The surface that this antibody Fv covered on CdiI, a protein from Gammaproteobacteria, was a mostly helical patch. It offered a cluster of aromatic rings mixed with charged side chains, including glutamate, lysine and arginine. All structures and binding effects described here were computed, and none was measured.

The target sequence: MRYPCPCCGYLTFDEEPCGTYEICPVCYWEDDIAQNKDPDYDGGANGISLNNAKENFFKYGAIKREFLKNVRKPLDDESL

The starting design, numbered sequentially along each chain: VH: QVQLVQSGAEVKKPGSSVKVSCKASGGDFSRSILHWVRQAPGQGLEYLGYIIIIIDTTNYNEKFKGRVTITADKSTSTAYMELSSLRSEDTAVYYCARSDVFDTDSPFNYWGQGTMVTVSS VL: DVVMTQSPLSLPVTLGQPASISCRSSQSLVSYDGEYYFYWFQQRPGQSPRRLIYKVSNRASGVPDRFSGSGSGTDFTLKISRVEAEDVGVYYCMQDDEILYTFGQGTKLEIK

The two are predicted to dock like this:
């Protein structure tokens, strides 16, 4: 829990997000290296581009509305 | 308590542009989503688009893409909506409205007073 | 695009009597999370809109408890249990389908 999520920026990843397939507990972003490298790529593990996922997260708190019940607020030690 | 104060009324000629400002006070401007909505005389509300301030991302109603530009200045806590290539049917009151980031209970919880834009030859 | 249809478009009401405004969407508004992102706004004469109800049934801050919202699927209702003179104005429904915010055409409430 020391690396920032590429989508929400909270320190929720146990390993550097370089394609680990970890899922962020705050926004539900799955670490997919293709989507990290190409923020407009809407394929890959998430089915939504990183840029669109960020927009959604800031609008309502998850990468997609369907995941709102799967996420939680960041912990105090997950904030920068 | 958030307040949104808009710029004054404008009279414009067809083919010109207008830029309406929306100054926010109270709350955290950087964590705002600012929406623009218009209302032609005697008509209903029509959505134009928004800006998410913290990530500087805009989304526009397709009807207005290419003519509308929404921007913000964090240093003055002010959002702007510019509409170009004005026509007489763009005559309307233009409103800004606010939502908070991350808060699905906040959409359109504050509104500006409106700015009348009249387009006449 | 989602079309929001309000009825009636004009609603004359006697002071102290109940009023009911209907809004129907062209498609189900249930979101993937099981919520409805559906809202009611009030616009008094000469004023900006103000939010009355969010997520179908939640009253916004400062909204009297004589206002209530209900509905699901495609059918939504705003009720005023006892109309007061200050309730005169135009009422709008709105939906958020993650693509576009869409307003109904409005219902003008008048005291007869």
């Amino acid at each position: 829990m020391r690396y920032p999520c590429p989508c929400c920026g909270y320190l929720t990843f146990d390993e550097e997000p370089c394609g680990t397939y970890e899922i962020c507990p705050v926004c539900y972003w799955e670490d997919d290296i293709a989507q990290n490298k190409d923020p407009d790529y809407d394929g890959g593990a998430n089915g939504i581009s990183l840029n669109n996922a960020k927009e959604n997260f800031f609008k309502y708190g998850a990468i997609k509305r369907e995941f709102l019940k799967n996420v939680r607020k960041p912990l105090d030690d997950e904030s920068l | 308590q958030v307040q949104l104060v808009q710029s004054g009324a404008e009279v414009k000629k067809p083919g010109s542009s207008v830029k309406v400002s929306c100054k926010a006070s109270g709350g955290d401007f950087s964590r705002s989503i600012l929406h623009w909505v218009r209302q032609a005389p005697g008509q209903g509300l029509e959505y134009l688009g928004y800006i998410i301030i913290i990530i500087d991302t805009t989304n526009y109603n397709e009807k207005f893409k290419g003519r509308v530009t929404i921007t913000a200045d964090k240093s003055t806590s002010t959002a702007y909506m510019e509409l170009s290539s004005l026509r007489s049917e763009d005559t309307a009151v233009y409103y800004c409205a606010r939502s908070d980031v991350f808060d699905t209970d906040s959409p359109f919880n504050y509104w500006g007073q409106g700015t009348m834009v009249t387009v006449s030859s | 695009d989602v079309v929001m249809t309000q009825s009636p478009l004009s609603l004359p009401v006697t002071l102290g009597q109940p009023a009911s405004i209907s809004c129907r969407s062209s498609q189900s508004l249930v979101s993937y999370d099981g919520e409805y992102y559906f809202y009611w706004f009030q616009q008094r004469p000469g004023q900006s809109p103000r939010r009355l109800i969010y997520k179908v049934s939640n009253r916004a801050s400062g909204v009297p408890d004589r206002f209530s919202g209900s509905g699901s699927g495609t059918d939504f209702t705003l009720k005023i249990s006892r109309v007061e003179a200050e309730d005169v104005g135009v009422y709008y429904c709105m939906q958020d389908d993650e693509i576009l915010y869409t307003f109904g055409q409005g219902t003008k409430l008048e005291i007869k």

The first trial paired heavy F102Y with light Y37R. In CDR-H3, F102 had rested on target F57 and F58, with a backbone hydrogen bond to F58, while Y37 in CDR-L1 lay against target R65. The double mutation boosted predicted affinity, and this variant became the parent, the design on which further mutations were made. Heavy Y102 contacted target Y10 and F58, whereas light R37 only grazed the surface. The new aromatic contact may have helped, but neither mutation could be credited alone.

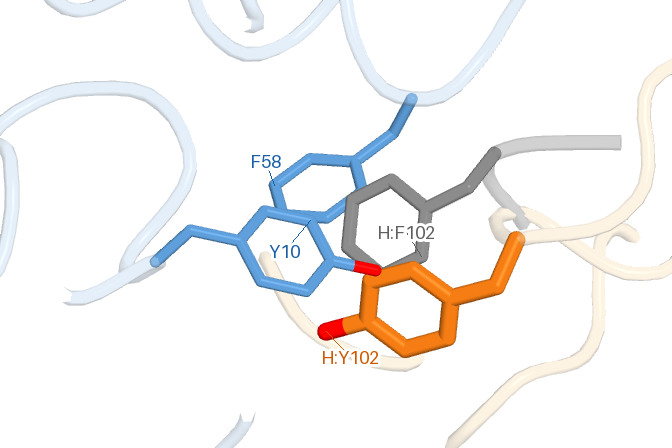
Heavy F102Y beside target Y10 and F58, with the old side chain gray, the new one orange and target residues blue. Dashes in these pictures mark polar contacts in a single prediction; some don't hold up in repeat predictions, and the text doesn't count them.

Next came heavy Y102K/light Y32F, replacing that new tyrosine and a CDR-L1 tyrosine that touched target R65, E66 and L68. Engineered into the parent, the pair greatly loosened modelled binding. Heavy K102 hydrogen-bonded to target Y10 and the F58 backbone, but light F32 no longer reached target L68. Light D96 and Y101 also let go of target K59, and these losses probably outweighed the gains.

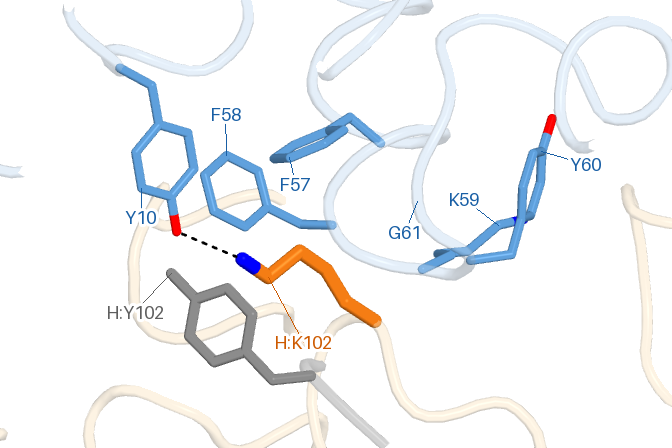
Heavy Y102K with target Y10, F57 and F58.

Light R37E reversed the charge of a residue that brushed target Y60, R65 and L68. Versus the parent, the variant was predicted to be a much weaker binder. The glutamate formed no salt bridge with target R65, and light Y32 and D33 lost target L68. Another acid near light D33 may have unsettled the loop.

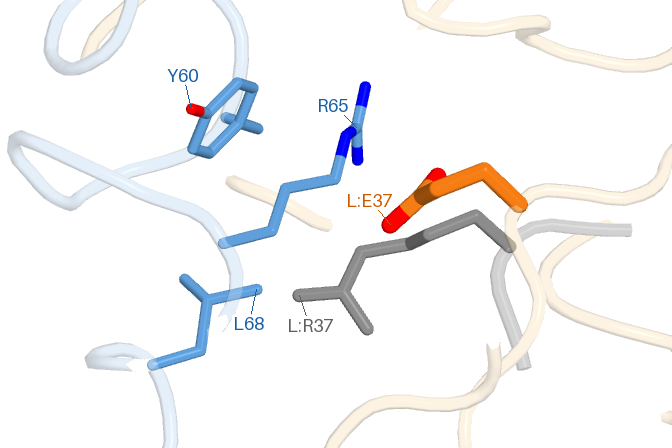
Light R37E with target Y60, R65 and L68.

Heavy V101M lengthened a CDR-H3 side chain that sat on target F58. The mutation severely compromised predicted affinity. Methionine still reached that ring, but heavy I52 lost it, and two light-chain contacts with target K59 disappeared. A compact, branched residue probably fitted better among its neighbours.

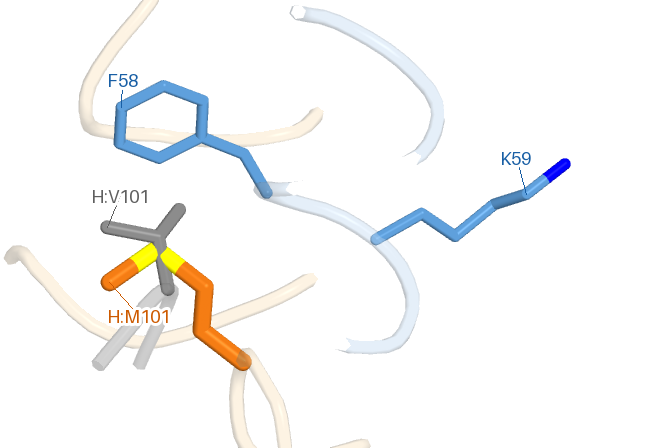
Heavy V101M with target F58 and K59.

Heavy T57Y/T58H came with light E98I. In CDR-H2, T57 had leaned on target E55 and T58 had skimmed it, while E98 in CDR-L3 grazed target K59 and R65. Built into the parent, these mutations sharply loosened predicted binding. The variant could not be placed reliably on the target, so no contacts could explain why.

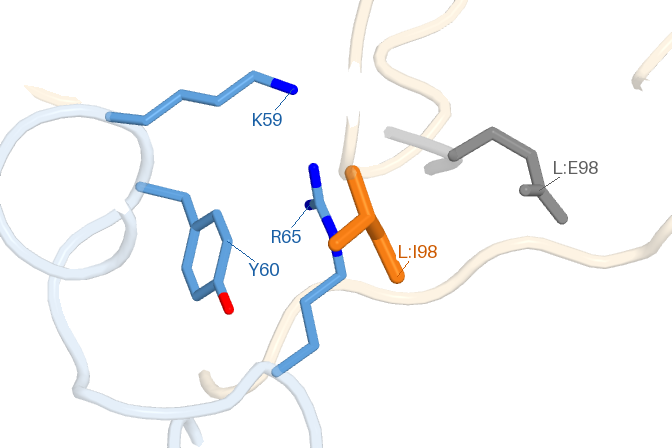
Light E98I, overlaid on the parent's pose, with target K59, Y60 and R65.

Light Y32W/I99S/Y101D changed the tyrosine spanning target R65, E66 and L68, plus two CDR-L3 residues at target K59. Against the parent, this was computed to be a far weaker binder. Light S99 and D101 made polar bonds to target K59, but light W32 kept only L68, and light D96 lost its salt bridge to target R65. The new bonds apparently could not repay those losses.

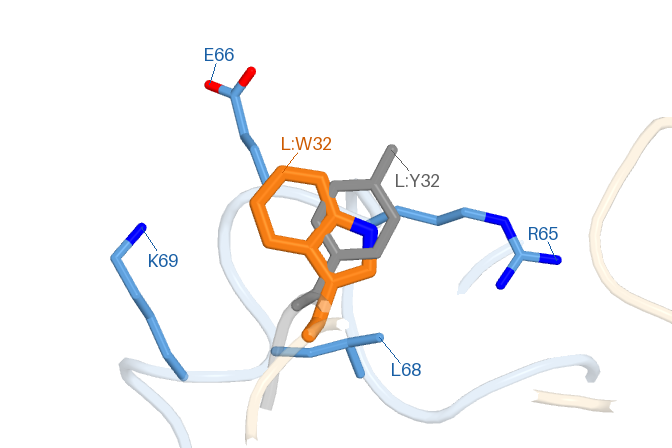
Light Y32W with target R65, E66 and L68.

Heavy Y102A removed the ring lying against target Y10 and F58. The mutation boosted predicted affinity and was carried forward. Alanine nestled against target F57 and restored the backbone hydrogen bond to F58, while heavy R31 gained a hydrogen bond to target Y10. A small side chain probably let the loop settle closer. The backbone bond alone was no guarantee, since the lysine variant had made it too.

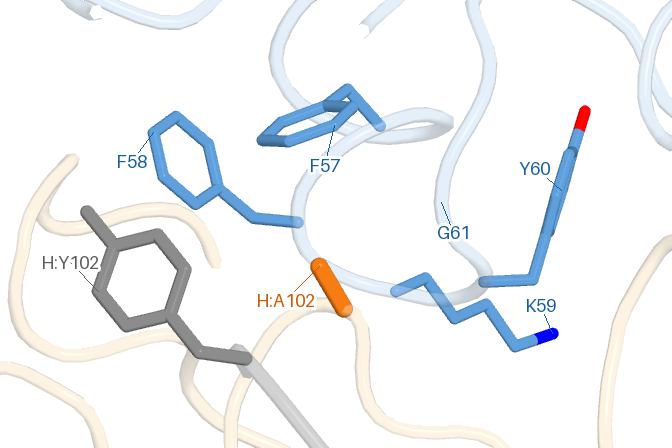
Heavy Y102A with target F57, F58 and K59.

Heavy T104E/P107L was then combined with light R37Y, a return to the starting tyrosine. Heavy T104 had touched target Y60, heavy P107 had no lasting contact, and light R37 just reached target L68. Engineered into the parent, the trio tightened modelled binding and gave the next parent. Heavy E104 kept target Y60 and added a salt bridge to R65, against which light Y37 also lay. Light D96 and E98 gained hydrogen bonds to target R65 and Y60, respectively, while heavy L107 made no steady contact. Surrounding the arginine with acids and a ring plausibly helped, though no mutation was tested alone.

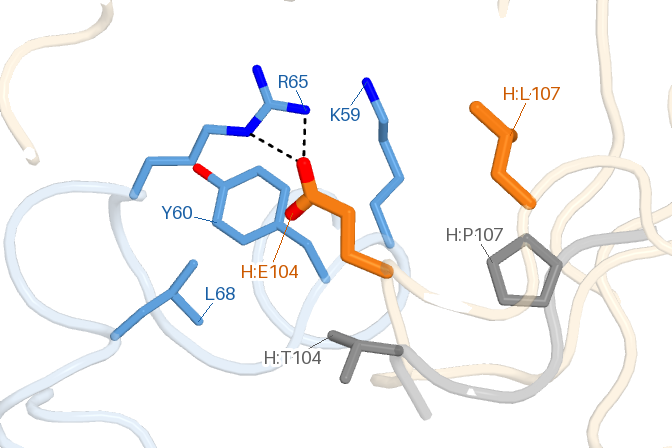
Heavy T104E/P107L with target Y60, R65 and L68.

Heavy T57L/light E98P replaced the threonine on target E55 and the glutamate holding target Y60 and R65. Versus the new parent, the variant was predicted to be the weaker binder. Leucine maintained the threonine's contact, but proline only skimmed target K59. Losing the hydrogen bond to target Y60 was one likely cost.

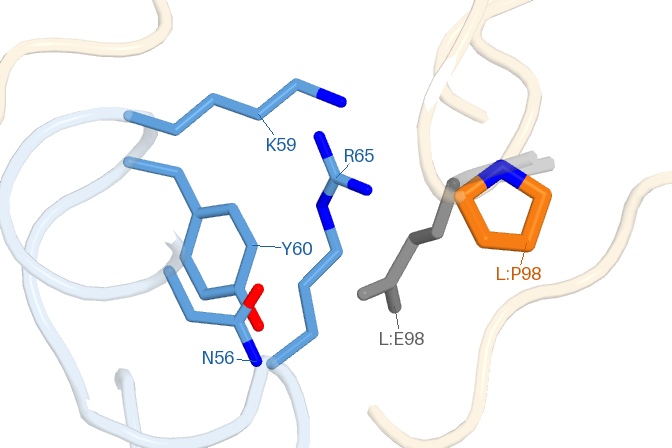
Light E98P with target K59, Y60 and R65.

Heavy I52V trimmed a CDR-H2 residue that touched target E55, F58 and K59. The mutation compromised computed affinity. Valine retained only F58, suggesting that isoleucine's extra carbon was needed to span all three.

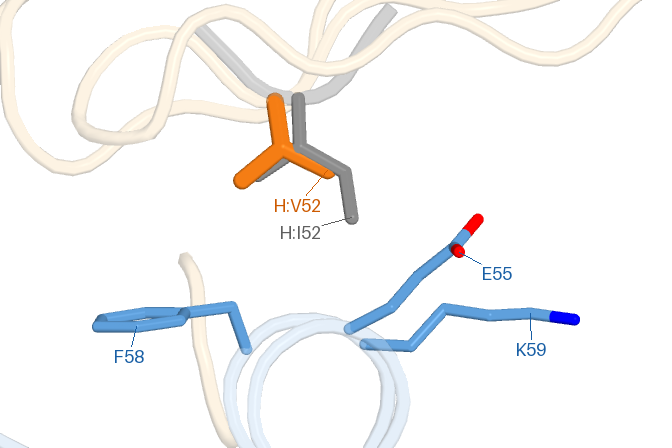
Heavy I52V with target E55, F58 and K59.

Heavy I55V made the same trim to a nearby residue resting on target F58. Introduced into the parent, it loosened predicted binding. Valine still met the ring, so the contacts offered no clear explanation, although it may have buried less surface.

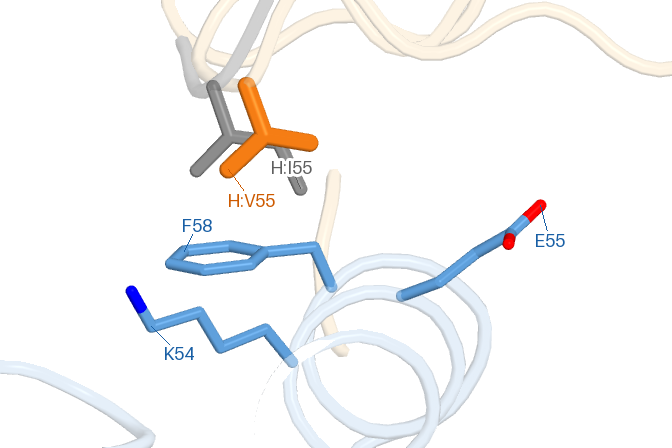
Heavy I55V with target K54, E55 and F58.

Heavy R31S/V101Y came with light D33Y. Heavy R31 had bonded to target Y10, heavy V101 sat on target F58, and light D33 brushed target R65, E66 and L68. Compared with the parent, the variant was predicted to be much the weaker binder. Heavy Y101 reached target Y10, F57 and F58, but the other two new residues made no stable contact. The binder shifted, perhaps to accommodate the ring, and lost two polar bonds to target R65.

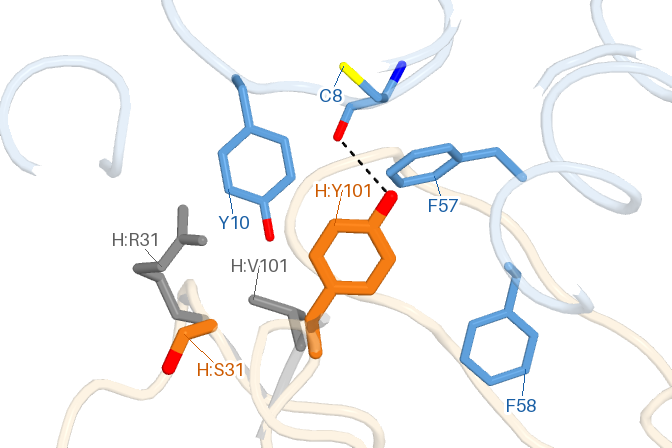
Heavy R31S/V101Y with target Y10, F57 and F58.

Heavy R31H/V101F/D103F revisited those two heavy positions and changed an aspartate that grazed target K59 and Y60. The triple mutation compromised predicted affinity. Both phenylalanines found target F57, and heavy F103 extended to target K73 and P74. However, heavy H31 did not hold target Y10, and heavy A102 lost its packing and backbone bond. The added bulk probably disturbed the seating of CDR-H3.

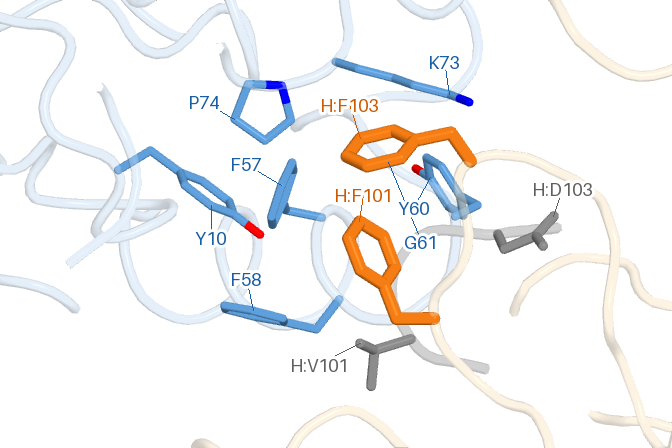
Heavy V101F/D103F with target F57, F58, K73 and P74.

Heavy I33W/light D96Y replaced a CDR-H1 contact with target K59 and an aspartate that held target R65 through a salt bridge and a backbone hydrogen bond. Engineered into the parent, the pair drastically loosened modelled binding. The pose moved, placing the tryptophan on target F58 and the tyrosine on target E55 and K59, and heavy R31 and Y50 lost their hydrogen bonds. Two large rings seemingly did not fit the original arrangement.

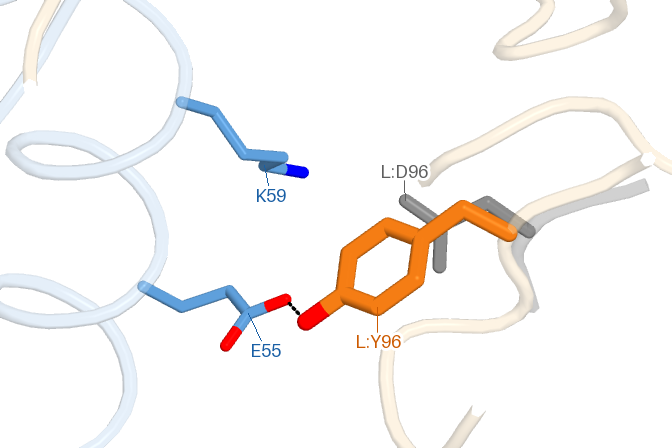
Light D96Y with target E55 and K59.

Heavy I33T/I55L altered the isoleucines on target K59 and F58, respectively. Versus the parent, this was expected to be the weaker binder. Leucine kept target F58 and added K54, but threonine gave up K59 and only brushed F58. Reduced hydrophobic cover for the lysine's long stem may have contributed.

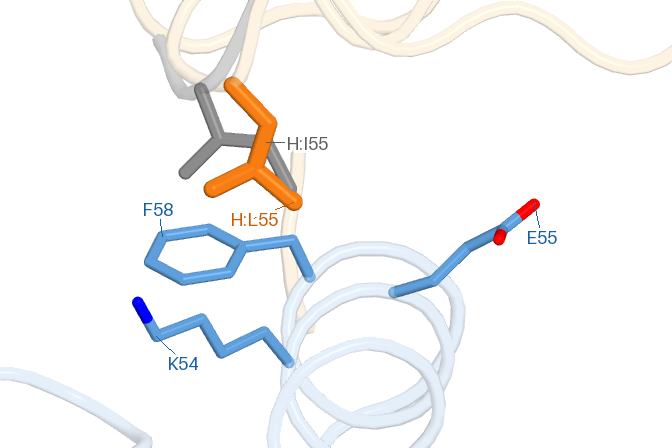
Heavy I55L with target K54, E55 and F58.

Heavy V101I/E104I changed the valine on target F58 and the glutamate engaging target Y60 and R65. The double mutation spared predicted affinity, leaving it about the same, and the parent was retained. Heavy I101 stayed on target F58. Heavy I104 lost the salt bridge but gained a backbone hydrogen bond with target Y60 and contact with L68, possibly an even trade.

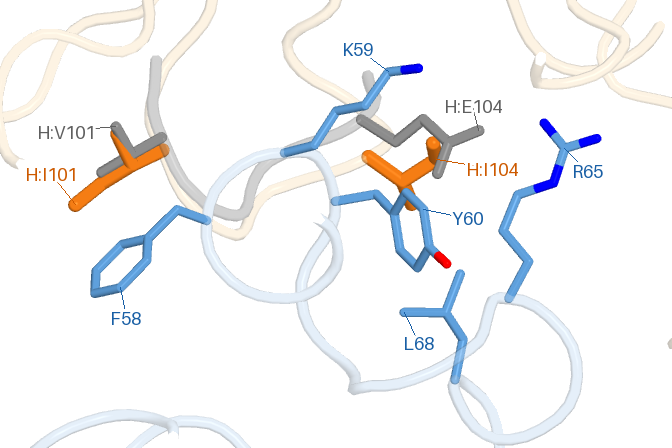
Heavy V101I/E104I with target F58, Y60, R65 and L68.

The best design overall came from the eighth trial. It differed from the start by heavy F102A/T104E/P107L and was predicted to bind far better, with a confidently modelled interface.

Its sequence: VH: QVQLVQSGAEVKKPGSSVKVSCKASGGDFSRSILHWVRQAPGQGLEYLGYIIIIIDTTNYNEKFKGRVTITADKSTSTAYMELSSLRSEDTAVYYCARSDVADEDSLFNYWGQGTMVTVSS VL: DVVMTQSPLSLPVTLGQPASISCRSSQSLVSYDGEYYFYWFQQRPGQSPRRLIYKVSNRASGVPDRFSGSGSGTDFTLKISRVEAEDVGVYYCMQDDEILYTFGQGTKLEIK

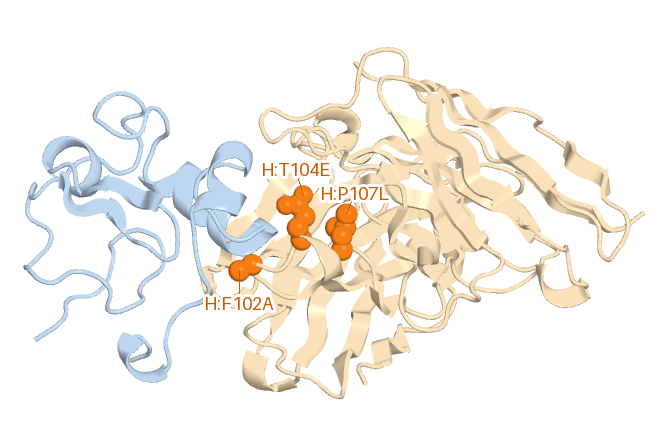
The final complex, with the target pale blue, the binder pale orange and side chains that differ from the start as orange spheres.

The predictions favored a close-fitting hydrophobic rim around target F58, built from heavy I52, I54, I55 and V101. Isoleucine beat valine at heavy 52 and 55, while heavy 101 suited a compact, branched residue. Alanine served well at heavy 102, where the backbone bonded to target F58. Around this core, heavy I33 covered target K59, and heavy Y50 and R31 hydrogen-bonded to target E55 and Y10, respectively.

At target Y60 and R65, the predictions favored acids and an aromatic ring: light D96, E98 and Y37, together with heavy E104, although isoleucine was tolerated at that last position alongside heavy V101I. They argued against glutamate at light 37, methionine at heavy 101, and combinations that added bulky rings at the expense of existing hydrogen bonds and salt bridges.